Target, a PaaI family thioesterase from Sphingomonadales: MALTPYAQALGIEIDHDEAGEPVLRVDYSNRVAGRPGFLHGGAMSGLMEMAGFAALQAELTRRGESMRLKPVNIQVEFMRGGTEQVTFAKGSVTRAGRRVALVNAEAWQDDRSKPIALAQIKVLLIPAE

Starting antibody Fv, with each chain numbered sequentially: VH: EVQLVESGGGLVQPGGSLRLSCAASGFTSFYPRYHWVRQAPGKGLEWVGLINLDQDLIIYDPKFQDRATISADNSKNTAYLQMNSLRAEDTAVYYCARRYTLLTEYWGQGTLVTVSS VL: DIQMTQSPSSLSASVGDRVTITCRASRDIFKNLNWYQQKPGKAPKVLIYYATRLGEGVPSRFSGSGSGTDYTLTISSLQPEDFATYYCLQERGHKWTFGQGTKVEIK

Computed backbone of the complex, before any changes:
Amino acid sequence: MALTPYAQALGIEIDHDEAGEPVLRVDYSNRVAGRPGFLHGGAMSGLMEMAGFAALQAELTRRGESMRLKPVNIQVEFMRGGTEQVTFAKGSVTRAGRRVALVNAEAWQDDRSKPIALAQIKVLLIPAE
Amino acid sequence: EVQLVESGGGLVQPGGSLRLSCAASGFTSFYPRYHWVRQAPGKGLEWVGLINLDQDLIIYDPKFQDRATISADNSKNTAYLQMNSLRAEDTAVYYCARRYTLLTEYWGQGTLVTVSS
Amino acid sequence: DIQMTQSPSSLSASVGDRVTITCRASRDIFKNLNWYQQKPGKAPKVLIYYATRLGEGVPSRFSGSGSGTDYTLTISSLQPEDFATYYCLQERGHKWTFGQGTKVEIK
Repeated sequence: MALTPYAQALGIEIDHDEAGEPVLRVDYSNRVAGRPGFLHGGAMSGLMEMAGFAALQAELTRRGESMRLKPVNIQVEFMRGGTEQVTFAKGSVTRAGRRVALVNAEAWQDDRSKPIALAQIKVLLIPAE
Repeated sequence: EVQLVESGGGLVQPGGSLRLSCAASGFTSFYPRYHWVRQAPGKGLEWVGLINLDQDLIIYDPKFQDRATISADNSKNTAYLQMNSLRAEDTAVYYCARRYTLLTEYWGQGTLVTVSS
Repeated sequence: DIQMTQSPSSLSASVGDRVTITCRASRDIFKNLNWYQQKPGKAPKVLIYYATRLGEGVPSRFSGSGSGTDYTLTISSLQPEDFATYYCLQERGHKWTFGQGTKVEIK
């Protein structure tokens, strides 16, 4: 999946874990800074949304499906302040029906067992033209 | 078995060109990110550039910007480094490296390029 | 561009010694710092990702630490197979910059 120009401008990269699932990362920079010493909450939310889309796109590709993704809803829980360091995010598809998908995402820094944010994302699946 | 194999090295005259290949096998179908790194005899590691197929992105170290071209043919699982206007100081072992996961990176064995008359 | 200064350039040590190698970046690299081991005639092998994360299959005697501009690789008890050259690498912003290397030799 190619990232949008906006995601590229933030320095977001797509990578993957040992199981081959997409994991997004972003370096700390002024473009993602919030309060001094902290990652911006909007940058975390955007990173998790894109991680959710990457996970969903990977699932749809495994099914041989080509869909345009339209976000309907994103709910974010900020667990801890992100600090000035690299941030990772991963989505997980909880349901991918024919018209709607439900995706969770988590973001972390040093310790994945202590995520800095969690998200739930509802996505409308539209056949690609 | 996951493997990277560089090829295309050898003896080249000053002012000449080289085209190196990095053939990948055993990787899953993820979009690959390839780095080219070289090492002159007895010297340290020097980054040449990358191609990141996940993001349609190619970046070079400024030292090589004017005379290096990095490309890839995903259908052949192969990345390429083309360098022109070679000089004696370009004599080195050239490695390719591929990021596979956040915590997994593979390197080839390298291919030697010698630039001399 | 970001410059990396690695020290020392070489050291001699005995099996069992604690070895410390440092890298300093010219500006904050936000823990985008990896450590590599290279033996003669071989390609580099990654030991540490993201300043502190041990690579798969790497012995636990290797550890990394640091943040901001200052980073450290520690070998807690040097083994015969650890005599090699070590490099740090910064990868902030997709670009790679290696330190100059540290050769660890048997005393």

All structures and outcomes here are computed predictions, not measurements.

Is the VH F30→N/Q55→S variant a stronger binder?

Prediction: No, it's a weaker binder. In the starting design, VH F30 rests on target H16, while VH Q55 lies against target L3 and E13 and hydrogen-bonds to the I12 backbone. The variant cannot be placed reliably, but its smaller side chains may fall short of these partners.

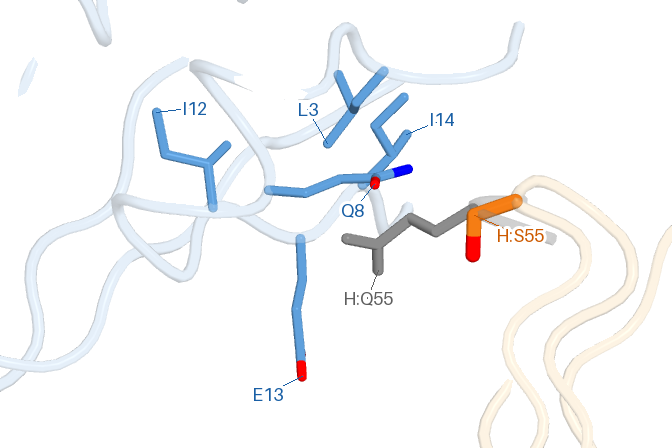
VH Q55→S overlaid on the earlier pose near target L3, I12 and E13, with the old side chain gray, the new one orange and target residues blue. Throughout, dashed lines are the polar contacts of just the one model drawn; a bond that most other predictions lack is treated as absent in the text.

Does VH D54→G/T104→Y with VL G93→N/H94→N push affinity up or down?

Prediction: Down. VH D54 only grazes the target, but the other three original residues make hydrogen bonds: VH T104 to target E18, the VL G93 backbone to target D27, and VL H94 to target E13. Disturbing these could explain the loss, though the new pose is uncertain.

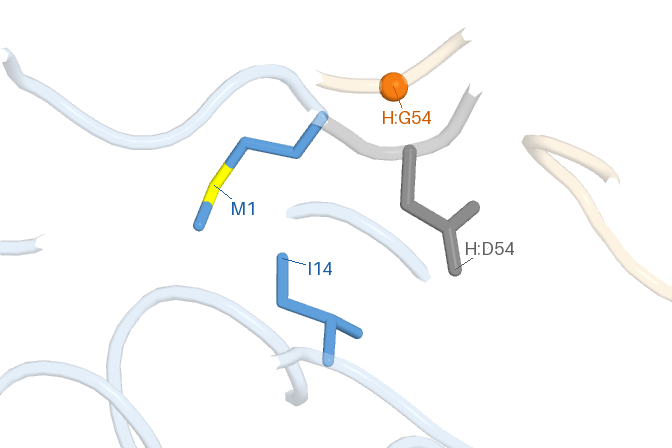
VH D54→G overlaid on the earlier pose, beside target M1 and I14.

Would you expect VH Y100→S/T101→I to destabilise the complex?

Prediction: Yes, the complex is likely destabilised. VH Y100 bonds through its backbone to target H16, and VH T101 lies along target H16, D17 and E18, hydrogen-bonding to E18. Isoleucine lacks threonine's hydroxyl and serine removes a ring, but no dependable structure shows which matters.

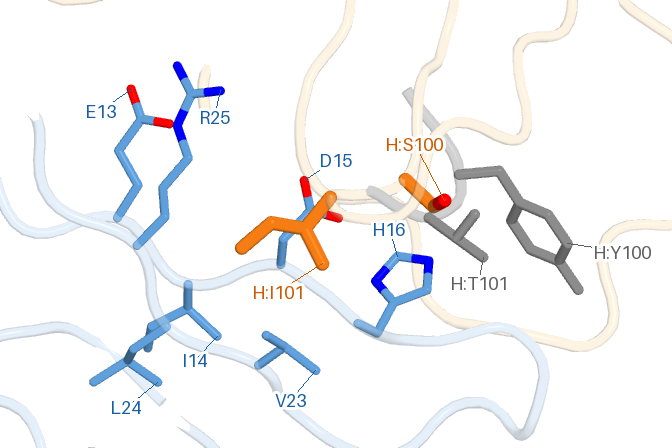
VH Y100→S/T101→I overlaid on the earlier pose, near target D15, H16 and V23.

Gain, loss or no change from VH N52→K with VL R53→K?

Prediction: Gain. Neither original residue has a steady target contact. VH K52 now forms a salt bridge with target E13, and VL K53 leans on target F88 while hydrogen-bonding to the Q109 and D110 backbones. Lysine's flexible, positive tip suits both carboxylates and carbonyls, so either change may help. Elsewhere, VH Y31 picks up target M1 and I14, while VH Q55 releases target L3 and I12. Both changes are carried forward.

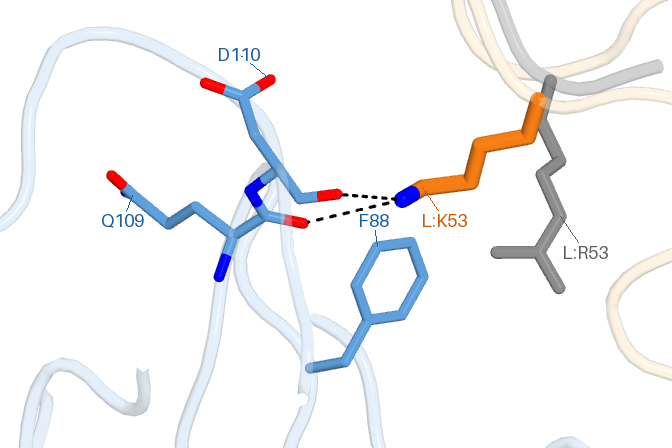
VL R53→K beside target F88, Q109 and D110.

Is the variant with VH T104→L and VL K31→L a stronger binder than the best design so far?

Prediction: No, it's weaker. Leucine can make neither the hydrogen bond from VH T104 to target E18 nor the salt bridge from VL K31 to target D110. VH L104 finds no steady partner, and VL L31 only brushes target Q85. The pose shifts, giving VH R99 a salt bridge with target D15 but taking VL Y50 off target R25 and F88. The lost polar pairings probably contribute.

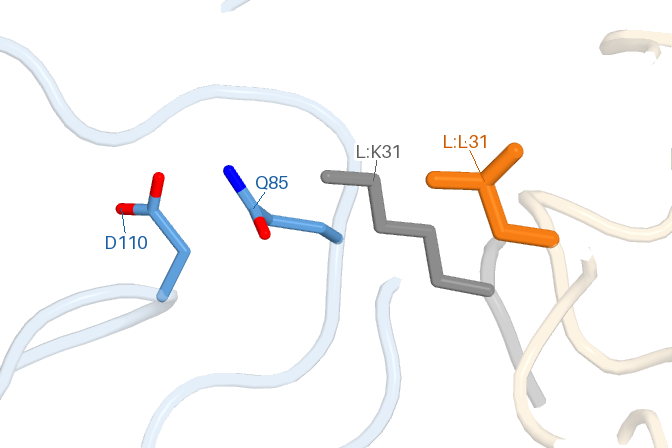
VL K31→L beside target Q85 and D110.

In your opinion, does VH T101→V/E105→S with VL F30→Y/K31→N push affinity up or down?

Prediction: Down, by a lot. The changes remove the VH T101 hydroxyl near target E18 and the VL K31 charge paired with target D110, and alter the VL F30 ring against target Y28 and E84. VH E105 has no steady target contact but might support its loop. With no trustworthy pose, the cause stays open.

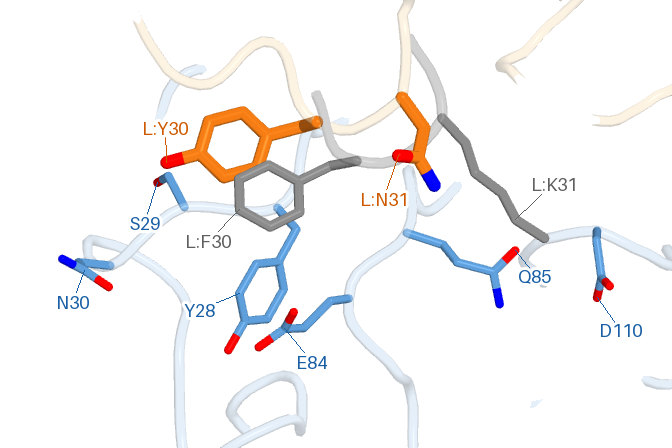
VL F30→Y/K31→N near target Y28, E84, Q85 and D110.

Would you expect VH Y31→F/Y100→E to destabilise the complex?

Prediction: Yes, it is likely destabilised severely. VH Y31 sits against target M1 and I14 and hydrogen-bonds to the M1 and A2 backbones, while VH Y100 just grazes target H16. The variant's placement is unresolved. Losing the VH Y31 hydroxyl may cost those bonds, and glutamate may be repelled by the acidic residues flanking target H16.

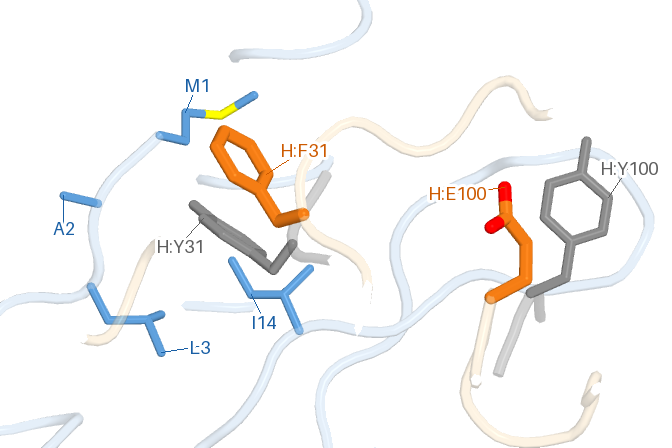
VH Y31→F/Y100→E overlaid on the earlier pose, with target M1, A2 and I14.

Gain, loss or no change from VH T101→N/T104→N?

Prediction: Loss. Both threonines hydrogen-bond to target E18, and neither asparagine keeps that bond. VH N101 only skims target D15 through E18, and VH N104 has no lasting contact. Polarity alone seems insufficient here, and threonine's compact, branched shape may fit better.

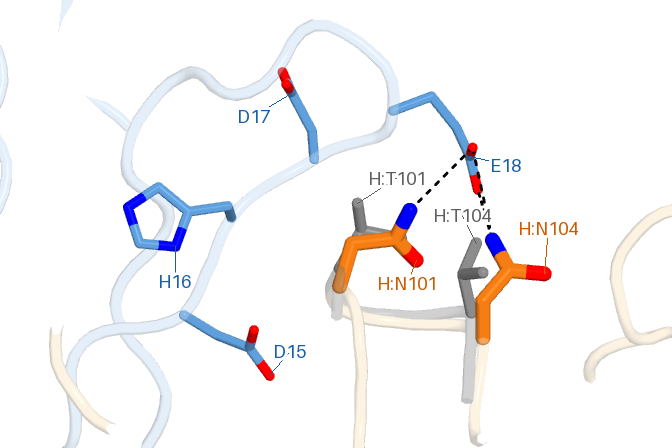
VH T101→N/T104→N along target D15, H16, D17 and E18.

Is the variant with VH R99→Q/L102→S/T104→I and VL T52→K a stronger binder?

Prediction: No, it's much weaker. VH L102 nestles against target D15, V23 and F88, its backbone paired with that of H16. Serine would cover hydrophobic V23 and F88 poorly, and isoleucine cannot replace the VH T104 hydroxyl at target E18. VH R99 and VL T52 have little or no contact to lose. No reliable pose emerges to test this reading.

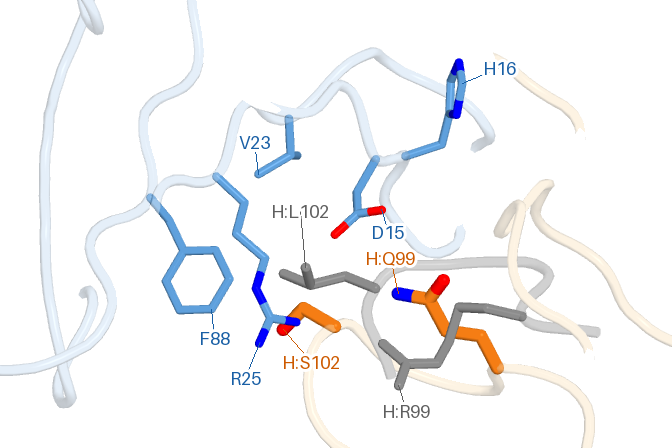
VH R99→Q/L102→S near target D15, V23, R25 and F88.

Which way does VH Y100→F with VL R92→Y push affinity, up or down?

Prediction: Up. VL R92 has no steady partner, whereas Y92 lies against target D27 and hydrogen-bonds to the Y28 backbone. VH position 100 goes from grazing target H16 to no steady contact, which points toward the new tyrosine, although neither change is tested alone. VH R33 and VL F30 gain bonds to the backbones of target I14 and V86, respectively, while VL K53 lets go of target F88 and Q109. Both changes join the best design so far.

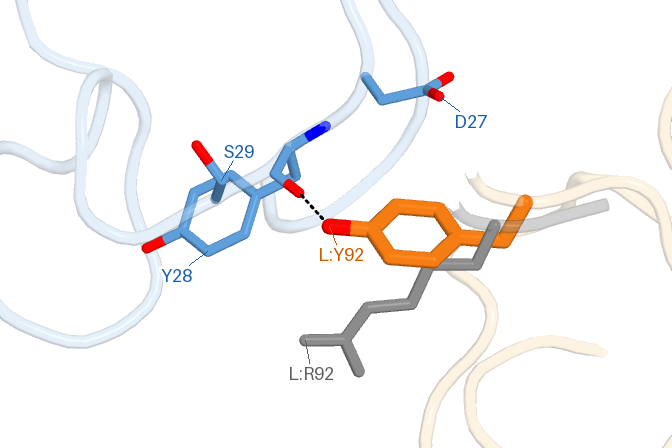
VL R92→Y beside target D27, Y28 and S29.

Would you expect VH T101→V with VL F30→Y/K31→N/G93→R to destabilise the complex?

Prediction: No, the complex is likely stabilised. The pose shifts, and VH V101 trades threonine's bond to target E18 for a seat against D15, H16, V23 and F88, a partly hydrophobic surface that suits valine. VL R93 bonds through its backbone to target D27, which glycine only brushes. VL Y30 keeps target Y28 and E84 but loses Q85 and V86. The salt bridges from VL K31 to target D110 and VH K52 to target E13 disappear.

Three of these changes also appear in the much poorer variant containing VH E105→S. The difference could lie in keeping VH E105, adding VL R93, or starting from VH F100 and VL Y92. All four changes are carried forward.

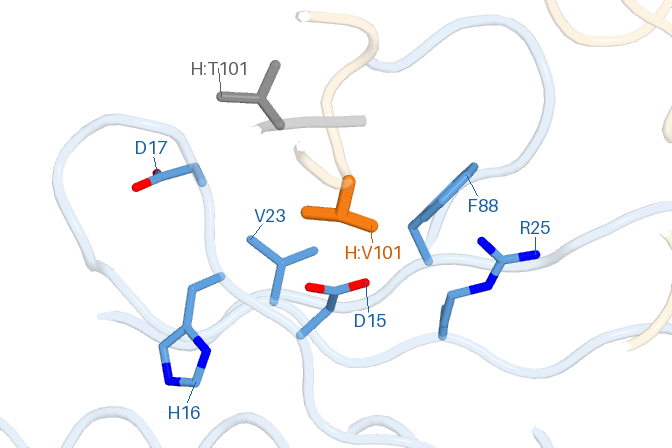
VH T101→V near target D15, H16, V23 and F88, with the old binder overlaid on the new pose.

Gain, loss or no change from VH V101→M/Y106→F with VL Y30→I/Y50→S?

Prediction: A large loss. Methionine may crowd the VH V101 site at target V23 and F88, and phenylalanine lacks the hydroxyl that VH Y106 offers target E18. The VL changes take aromatic rings away from target Y28 and E84 (position 30) and V86 and F88 (position 50). The variant has no convincing pose, and any of the four could contribute.

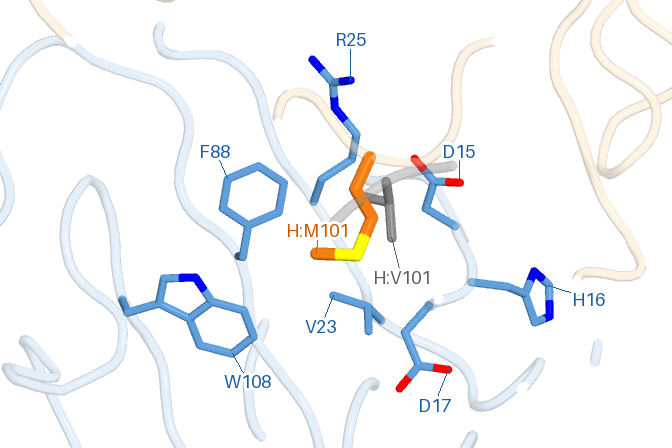
VH V101→M among target D15, H16, V23 and F88.

Is the variant with VH Y31→H and VL Y30→W a stronger binder?

Prediction: No, it's a weaker binder. VH H31 rests on target H16 just as tyrosine does. VL W30 keeps target Y28 and E84 and adds S29, and VL D28 no longer sits close to the like charge of target E84. These contacts do not explain the loss.

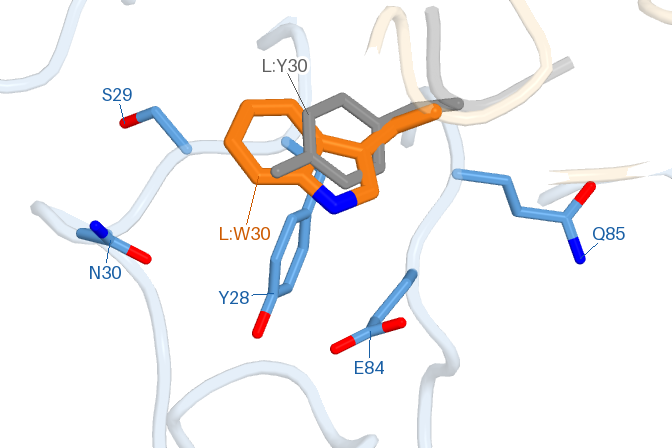
VL Y30→W beside target Y28, S29 and E84.

Would you say VH R33→Y/D54→E pushes affinity up or down?

Prediction: Down. VH R33 forms a salt bridge with target D15, whereas tyrosine merely lies against it, and VH K52 loses its own contact with D15. VH E54 remains peripheral, brushing target M1 as well as H16. Removing a positive charge from beside this acidic strand is the likeliest cause, though it is not isolated.

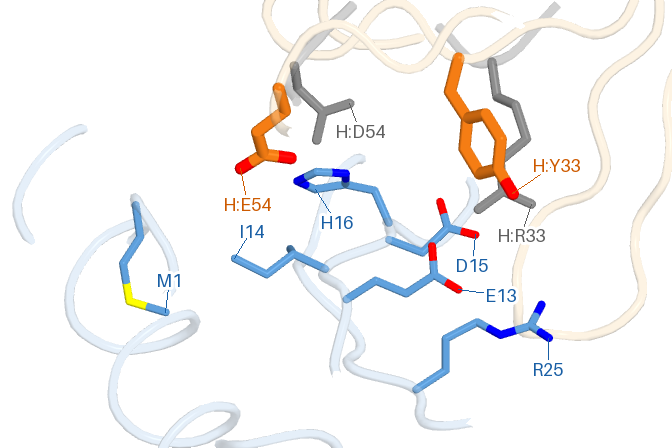
VH R33→Y/D54→E near target M1, D15 and H16.

Would you expect VH Y31→R/L102→F/Y106→A with VL Y92→F to destabilise the complex?

Prediction: Yes, it is likely destabilised greatly. Beforehand, VH Y31 rests on target H16, VH L102 on target D17 and V23, and VH Y106 on target E18. Alanine would give up both packing and hydrogen bonding at E18, VH F102 may be too bulky, and VL F92 has no hydroxyl for the target Y28 backbone. The new arrangement is too uncertain to confirm any of this.

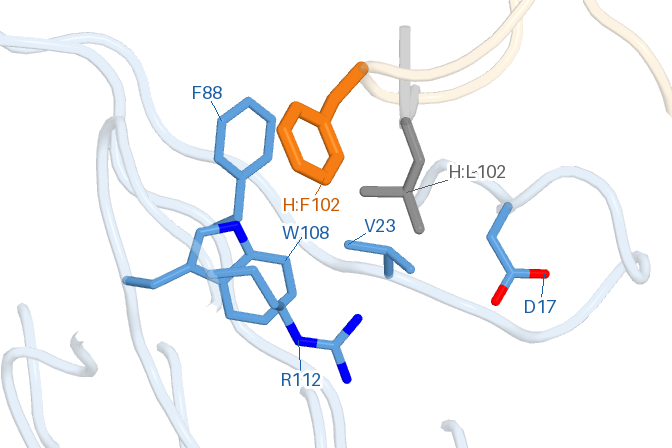
VH L102→F near target D17, V23, F88 and W108.

The best design overall carries VH N52→K/Y100→F/T101→V and VL F30→Y/K31→N/R53→K/R92→Y/G93→R: VH: EVQLVESGGGLVQPGGSLRLSCAASGFTSFYPRYHWVRQAPGKGLEWVGLIKLDQDLIIYDPKFQDRATISADNSKNTAYLQMNSLRAEDTAVYYCARRFVLLTEYWGQGTLVTVSS VL: DIQMTQSPSSLSASVGDRVTITCRASRDIYNNLNWYQQKPGKAPKVLIYYATKLGEGVPSRFSGSGSGTDYTLTISSLQPEDFATYYCLQEYRHKWTFGQGTKVEIK

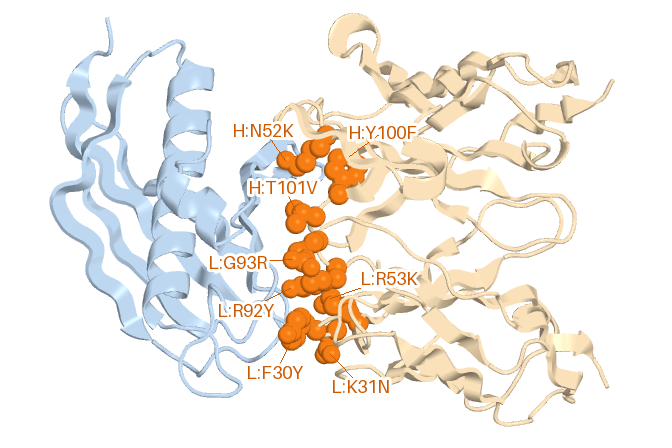
The whole final complex, with the target pale blue, the binder pale orange and side chains that differ from the start as orange spheres.

This design is predicted to be far better than the start, with moderate confidence in its modelled interface. Because every variant combines changes, the preferences at single positions are inferences.

At the centre, the predictions favor aliphatic VH V101 and L102 with aromatic VL Y50 over the hydrophobic patch of target V23, V86 and F88. Along the acidic stretch from target E13 to E18, they favor positive VH R33 and K52 at D15, and hydrogen bonds from VL H94 to E13 and from VH Y106 to E18. The rings of VH Y31 and F100 cover target H16 through E18, and VH T28 bonds to the E18 backbone. At the target's D27 and Y28 loop, they favor tyrosines at VL 30 and 92 and a backbone hydrogen bond from VL R93.

The predictions disfavor variants that remove positive charge or add negative charge near the acidic stretch, replace VH L102 with something small and polar or bulky and aromatic, enlarge VL Y30 to tryptophan, or strip contacting tyrosines of their rings or hydroxyls. Every variant replacing VH T104 also fares worse, so the predictions favor keeping that threonine.